The target, a DUF1876 domain-containing protein: MNEQQWSVDLHLVEHTADGSEMSVSARARLVGLDCVTLEGAGRARLFARHSTAVTISREVAVARALADLSHRLLRSAADEEAVASRANRGGEEIGSPAQPDIG

The starting minibinder, 84 residues long: SDEWIDALLQQVDQALDAAKESGDEKAEKALEKFGIFLLRSLRKMLAGKITEKEIKKQARESAKEIKKAGLKKTYRRLRKILDN

Modelled complex:
Amino acid sequence: MNEQQWSVDLHLVEHTADGSEMSVSARARLVGLDCVTLEGAGRARLFARHSTAVTISREVAVARALADLSHRLLRSAADEEAVASRANRGGEEIGSPAQPDIG
Amino acid sequence: SDEWIDALLQQVDQALDAAKESGDEKAEKALEKFGIFLLRSLRKMLAGKITEKEIKKQARESAKEIKKAGLKKTYRRLRKILDN
């Protein structure tokens, strides 16, 4: 059994400066890869200042940031497989495989 | 799948900014209520507690308050998205 631990850091900023523009911005950063390279972002309009409205906006912003991070993770995996396939074609005579073929 | 609700939220956001700049409190309150309804509906849909068909039905009914608030152009834009 080989365990790995990954985490997601969530950072929220509530924009309430002017009366004409209120929103919640969320950033979701994946930690646990070789380096911290992936981050998703999400926003939601803040339509009122009472706690229920703010909570809904926070939840939607976070959900969108996590969905964006998920999408970016899948794109990163596909890009890594494409790079590995190109490297394997160029290095077939060397005989040093980098990754398995895309299934 | 939720792109249509994002399009609705964008229309509300644009109209709300305009209403706040013009000081139209009646429009502002109607838009805020509709925006909160859309966000609440989105949360329920993401949790699997309501269907897209039911949200659209409720949204068409709720959007009538936008029309009653004098926001005829905004109402037409919302209906175009909902009826597509």

The site combines a target loop carrying F47, a helical surface bearing I56 and V60, and the charged residues R45, E59 and R64. Binder L9, V12 and L16 on helix 1 surround target F47 together with E32, I36 and L39 on helix 2. Salt bridges join binder D13 and D17 to target R45, binder D6 to R64, and binder R43 to E59.

Each round mutates the parent sequence, meaning the best design so far. All structures and outcomes here are computed, and none has been tested by experiment.

## Round 1: L9K and G35Y

Do L9K and G35Y improve binding, or are they a liability? They are a predicted liability. In the parent sequence, binder L9 rests against target F47 and binder G35 just grazes it; the variant has no reliable placement. A charge beside the ring or crowding by tyrosine could be responsible.

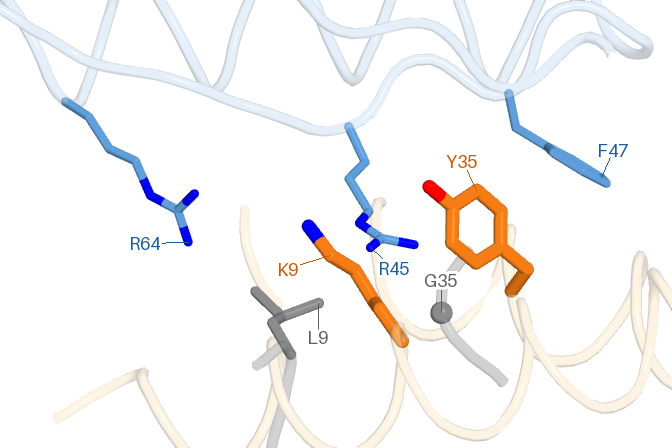
G35Y and L9K near target R45, F47 and R64, with old side chains gray, new ones orange and target residues blue. Only one of the repeated predictions is pictured each time, with dashes for its possible hydrogen bonds; the discussion ignores those that don't recur across predictions.

## Round 2: E32D and L39I

We need a binder at least as good as the parent sequence. Does E32D with L39I clear that bar? No, the prediction falls short. Binder E32 and L39 both start against target F47, with L39 also reaching I56 and V60. Shortening one and moving the other's branch point may spoil that fit, as no convincing complex emerges.

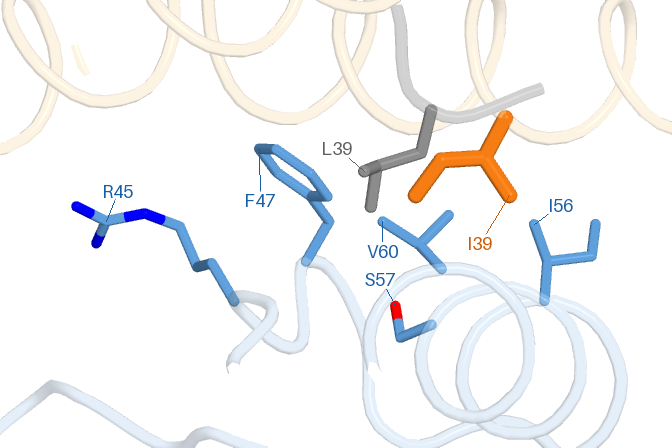
L39I among target R45, F47, I56, S57 and V60.

## Round 3: K20I

Consider K20I. Does it raise, lower or preserve binding? It roughly preserves predicted binding. Binder K20 touches target S20, whereas isoleucine finds no lasting partner, so this contact looks dispensable. The mutation is not carried forward.

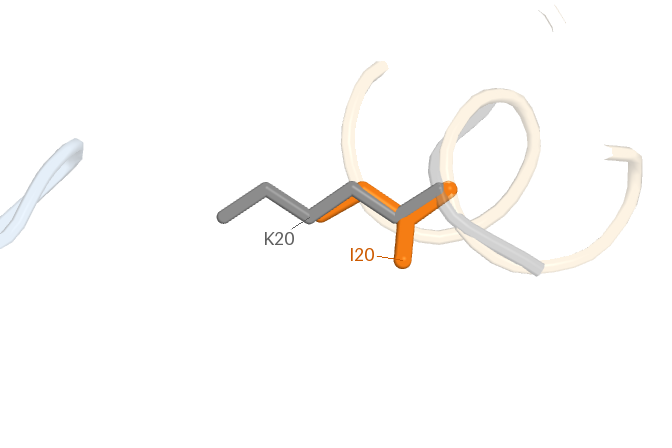
K20I, with the old binder laid onto the new pose and no target residue near enough to draw.

## Round 4: D6W and L39E

What do D6W and L39E do to affinity? They reduce predicted affinity, leaving the binder's position uncertain. Tryptophan cannot replace binder D6's salt bridge to target R64, and glutamate brings charge to where binder L39 meets target F47, I56 and V60. Either could be costly.

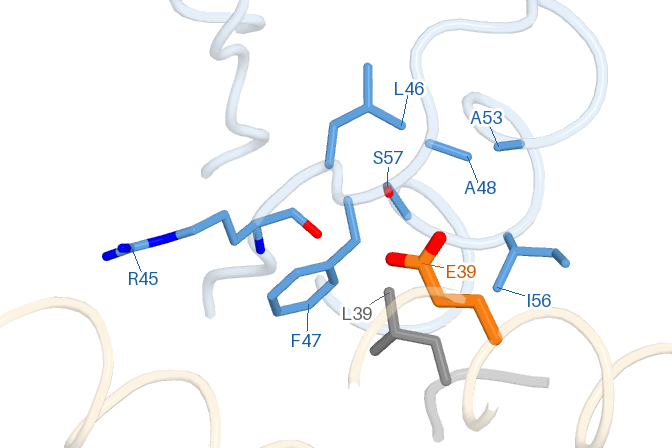
L39E with target R45, L46, F47, A48, A53, I56 and S57.

## Round 5: I36M

Will the target be bound less tightly after I36M? No, about equally tightly in the model. Binder M36 keeps isoleucine's contact with target F47 and adds A53. A flexible hydrophobic chain seems an adequate substitute, but the parent sequence stays.

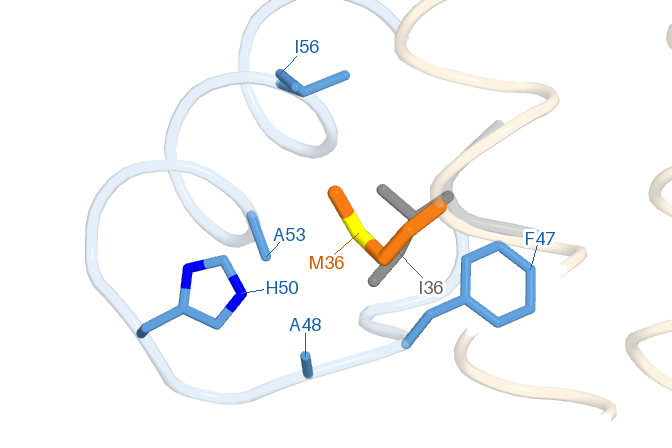
I36M beside target F47, A48, H50, A53 and I56.

## Round 6: K20I and L39K

Is K20I with L39K expected to enhance or reduce affinity? It is expected to reduce it, and no dependable binding mode appears. Since K20I alone is neutral, suspicion falls on L39K, which offers a charge to the hydrophobic patch of target F47, I56 and V60.

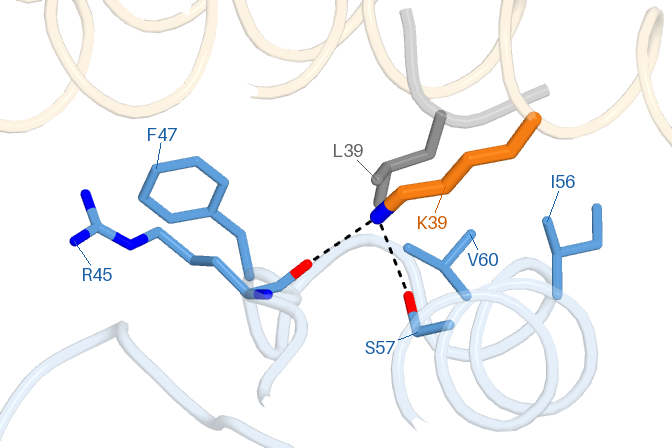
L39K among target R45, F47, I56, S57 and V60.

## Round 7: D17T and R43V

Are D17T and R43V a help or a liability? Together they are a computed liability, with no clear docking position. Neither new side chain can make the old salt bridges, binder D17 to target R45 and binder R43 to target E59. We cannot separate their costs.

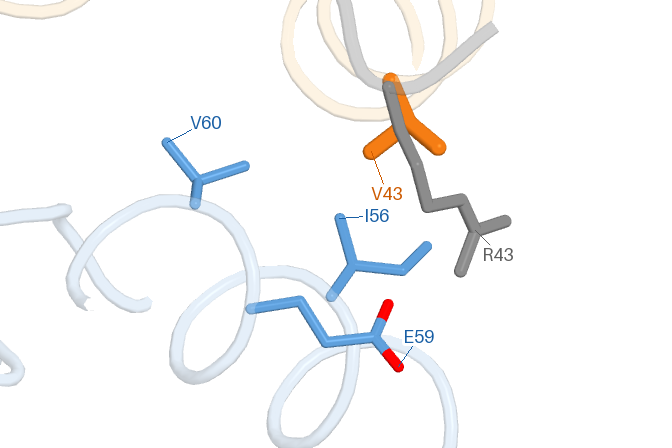
R43V near target I56, E59 and V60.

## Round 8: R43W

Does R43W at least equal the parent sequence? Yes, it about matches it in prediction, though it is not adopted. The binder trades its salt bridge with target E59 for tryptophan packing against V60. That bridge appears replaceable, perhaps because the broad ring compensates.

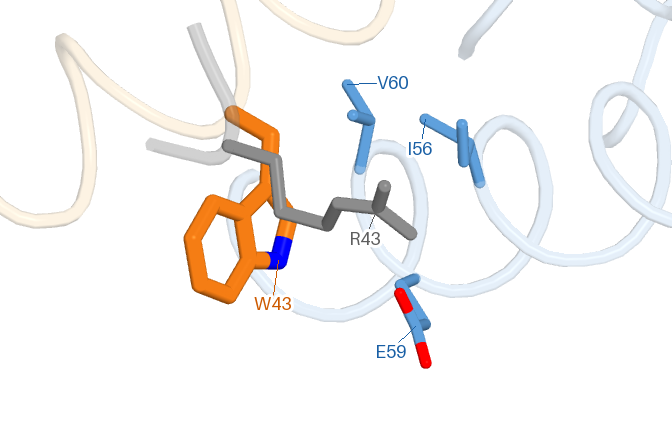
R43W near target I56, E59 and V60.

## Round 9: D6Q and L39I

Take D6Q with L39I. Is binding raised, lowered or preserved? Predicted binding is lowered, and the complex becomes ill-defined. Binder position 6 loses the charge that pairs with target R64, while position 39 changes shape against F47, I56 and V60. Both pairs containing L39I fare worse, which implicates isoleucine without isolating it.

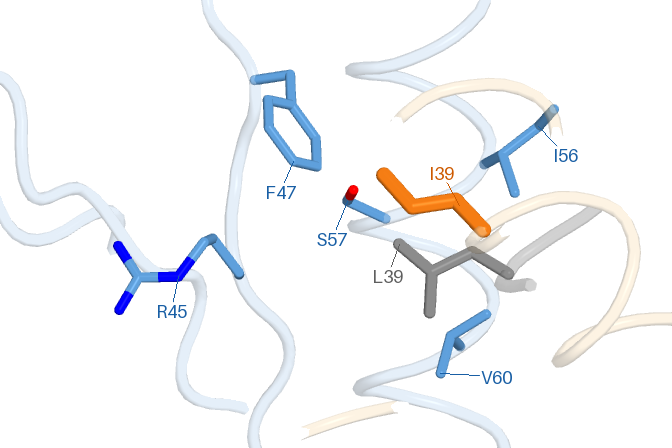
L39I with target R45, F47, I56, S57 and V60.

## Round 10: L39F

What does L39F do to affinity? It leaves modelled affinity about where it is. Binder F39 retains target F47, I56 and V60 and adds A44 and S57. There seems to be room for a ring, but the wider contact brings no clear benefit, and leucine stays.

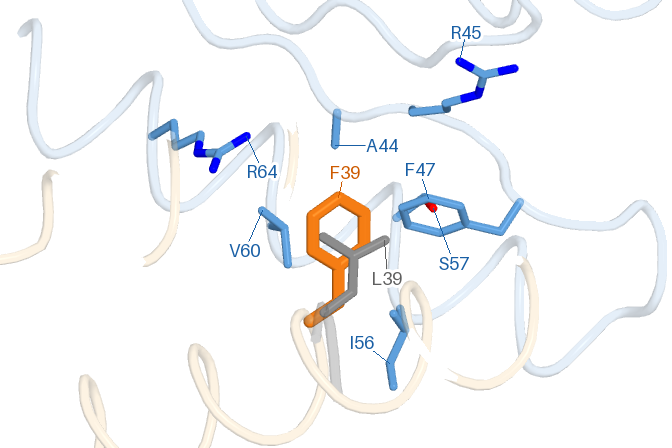
L39F among target A44, R45, F47, I56, S57, V60 and R64.

## Round 11: I36S

Will I36S loosen the hold on the target? Yes, it is predicted to. Binder I36 lies against target F47, and with serine the binder finds no settled position. Given that methionine is tolerated, serine is probably too small or too polar to cover the ring.

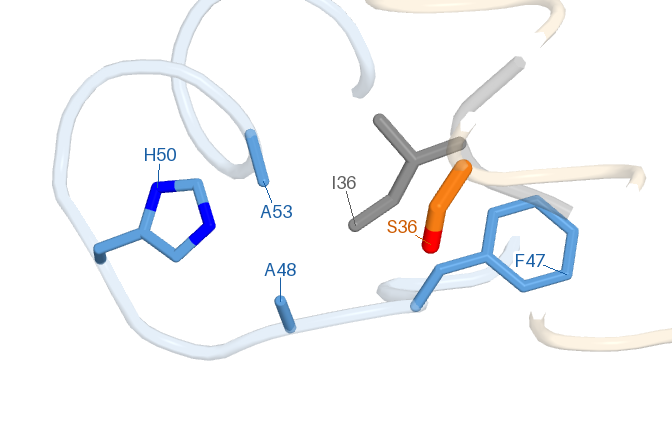
I36S beside target F47, A48, H50 and A53.

## Round 12: I36N and R43E

Should we expect I36N with R43E to enhance or reduce affinity? We should expect a reduction, and the docking is uncertain. Asparagine replaces a hydrophobic neighbour of target F47, while glutamate reverses the charge facing target E59. Poor packing and repulsion are both plausible.

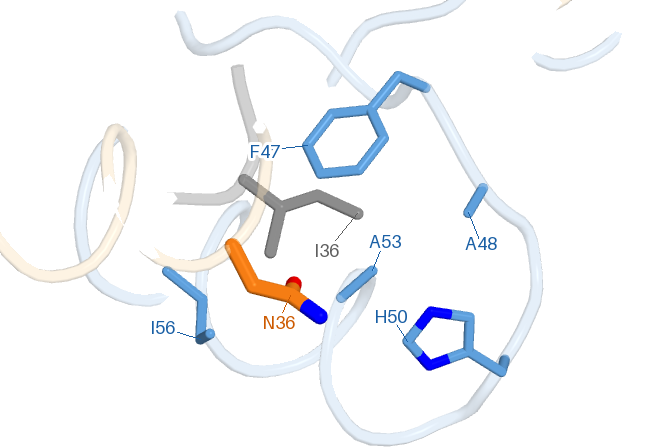
I36N beside target F47, A48, H50, A53 and I56.

## Round 13: L39S

Does L39S improve binding, or is it a liability? It is a liability in the model, which yields no trustworthy complex. Serine presumably cannot span target F47, I56 and V60 as binder L39 does. This single mutation argues for hydrophobic bulk here.

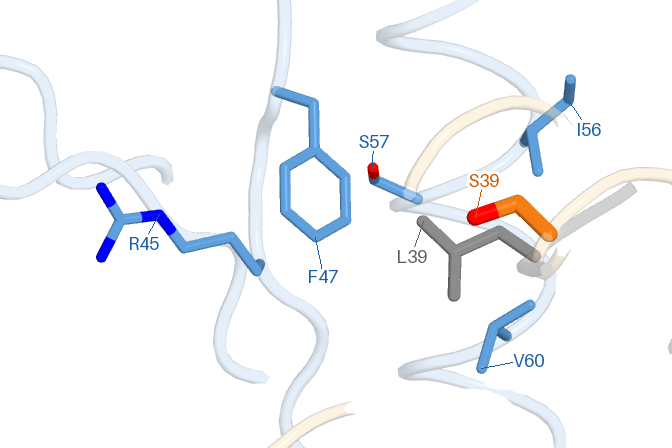
L39S laid onto the earlier design's pose, with target R45, F47, I56, S57 and V60.

## Round 14: K20S and R43I

Does K20S with R43I meet the standard of the parent sequence? No, it is predicted to fall short, with no secure placement. The mutations remove the lysine touching target S20 and the arginine paired with target E59. Each position tolerates another substitution, so those contacts alone do not explain the result.

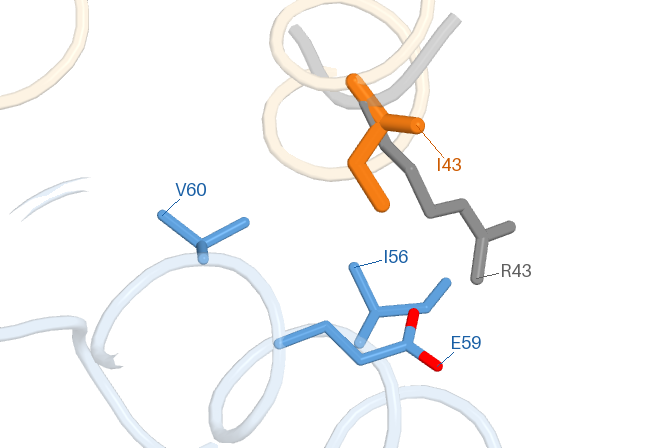
R43I near target I56, E59 and V60.

## Round 15: Q10D and E32F

Consider Q10D with E32F. Do they raise, lower or preserve binding? They greatly raise predicted binding, and both enter the parent sequence.

Binder Q10 has no regular partner, but D10 forms a salt bridge with target R45, despite the like charge of target E21 nearby. Where binder E32 meets only F47, F32 lies against target F47, A48 and H50, plausibly giving the loop a better nonpolar surface. Both mutations may contribute.

Elsewhere, binder D13 loses its bridge to R45 and meets F47, binder L9 reaches R45, binder I36 gains T52, and binder R40 eases away from I56.

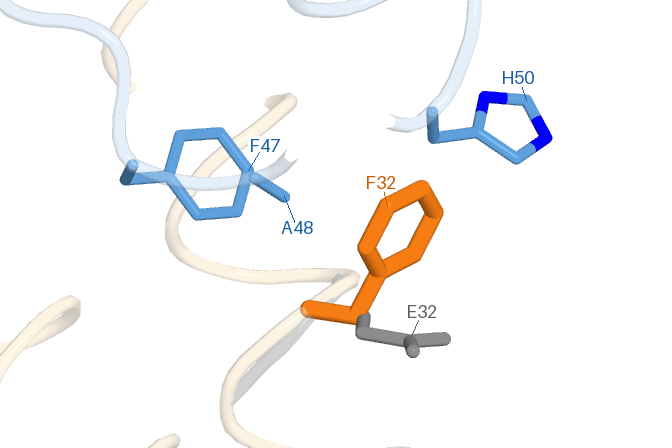
E32F with target F47, A48 and H50, the old binder laid onto the new pose.

## Round 16: R40Y

What does R40Y do to affinity? It sharply reduces computed affinity. Binder R40 only brushes target T52 and I56, while tyrosine settles against I56. Binder D13 recovers its bridge to target R45, but binder I36 loses T52. The ring may shift helix 2 out of a better fit.

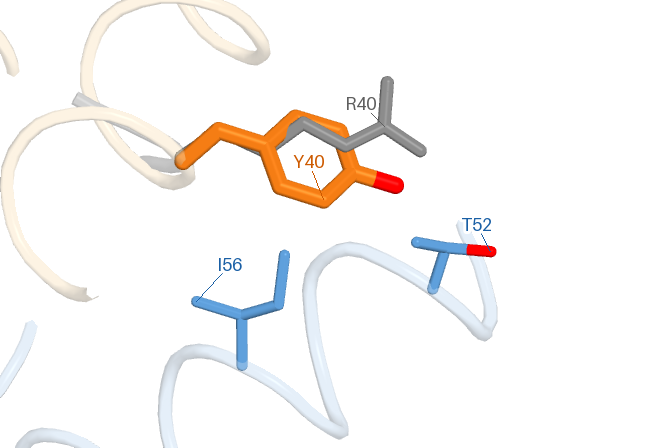
R40Y beside target T52 and I56.

## Round 17: F32Y

Will the target be bound less tightly after F32Y? Yes, far less tightly, by prediction. Tyrosine keeps target F47 but loses A48 and H50. Binder L9, L16 and L46 also lose target R45, F47 and V60, respectively. The added hydroxyl may fit poorly against the loop and displace both helices.

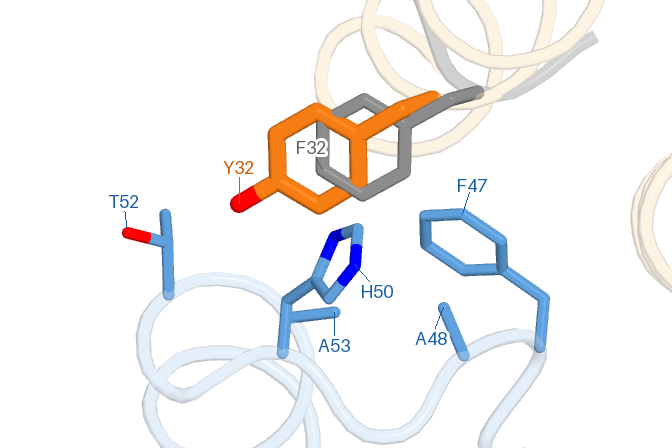
F32Y with target F47, A48, H50, T52 and A53.

## Round 18: D13Q

Is D13Q expected to enhance or reduce affinity? It is expected to enhance it greatly, and it joins the parent sequence. Binder D13 simply rests against target F47. Glutamine keeps that contact, adds packing with target M22, and hydrogen-bonds to R45 and the backbone of S20 and M22.

Its longer reach probably helps, as does an amide that both donates and accepts hydrogen bonds. The gain comes even though binder D6 loses its salt bridge to target R64.

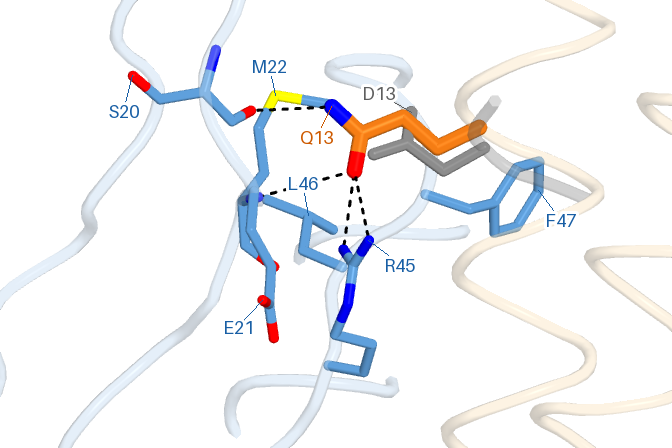
D13Q with target S20, E21, M22, R45, L46 and F47.

## Round 19: F32M

Does F32M improve binding, or is it a liability? It is a large predicted liability. Methionine still touches target F47, A48 and H50, but binder V12 loses F47. Binder Q13 exchanges its backbone bonds to target S20 and M22 for bonding to F47's backbone, and binder D6 regains R64. The rigid phenyl ring may hold an alignment that a flexible chain cannot.

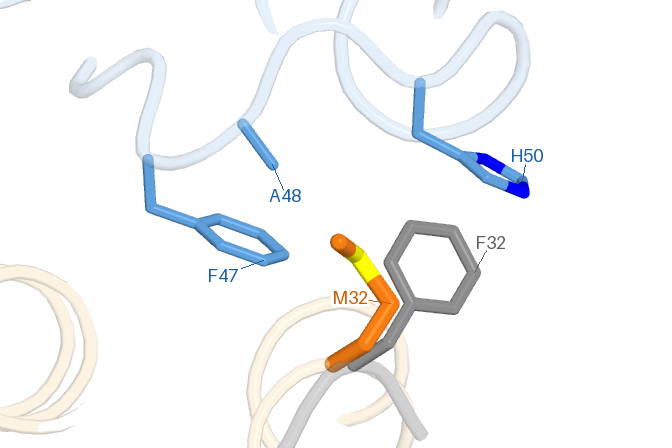
F32M beside target F47, A48 and H50.

## What the target wants

The best design carries Q10D, D13Q and E32F and has a confidently modelled interface, predicted to be far better than the start: SDEWIDALLDQVQQALDAAKESGDEKAEKALFKFGIFLLRSLRKMLAGKITEKEIKKQARESAKEIKKAGLKKTYRRLRKILDN

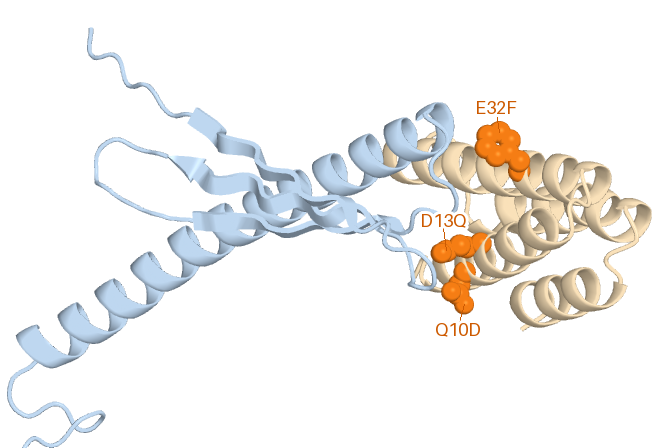
The whole final complex, with the target pale blue, the binder pale orange and the side chains changed from the start as orange spheres.

The predictions favor a hydrophobic enclosure for target F47, built from binder L9, V12, L16, F32, I36 and L39. Position 32 prefers phenylalanine strongly over tyrosine or methionine. In the starting design, position 36 accepts isoleucine or methionine and position 39 leucine or phenylalanine. Binder L42 and L46 extend the nonpolar surface to target V60.

Beside this core, the favored design uses binder Q13 to hydrogen-bond with the target's S20 and M22 backbone and with R45. Binder D10, D2 and R43 pair with target R45, R64 and E59, respectively, although the last bridge appears replaceable.

The predictions argue against small polar or charged side chains at binder positions 36 and 39, against tyrosine at 40 and, less certainly, against isoleucine at 39. They favor side chains that fit their own patch of the target while keeping both helices well seated.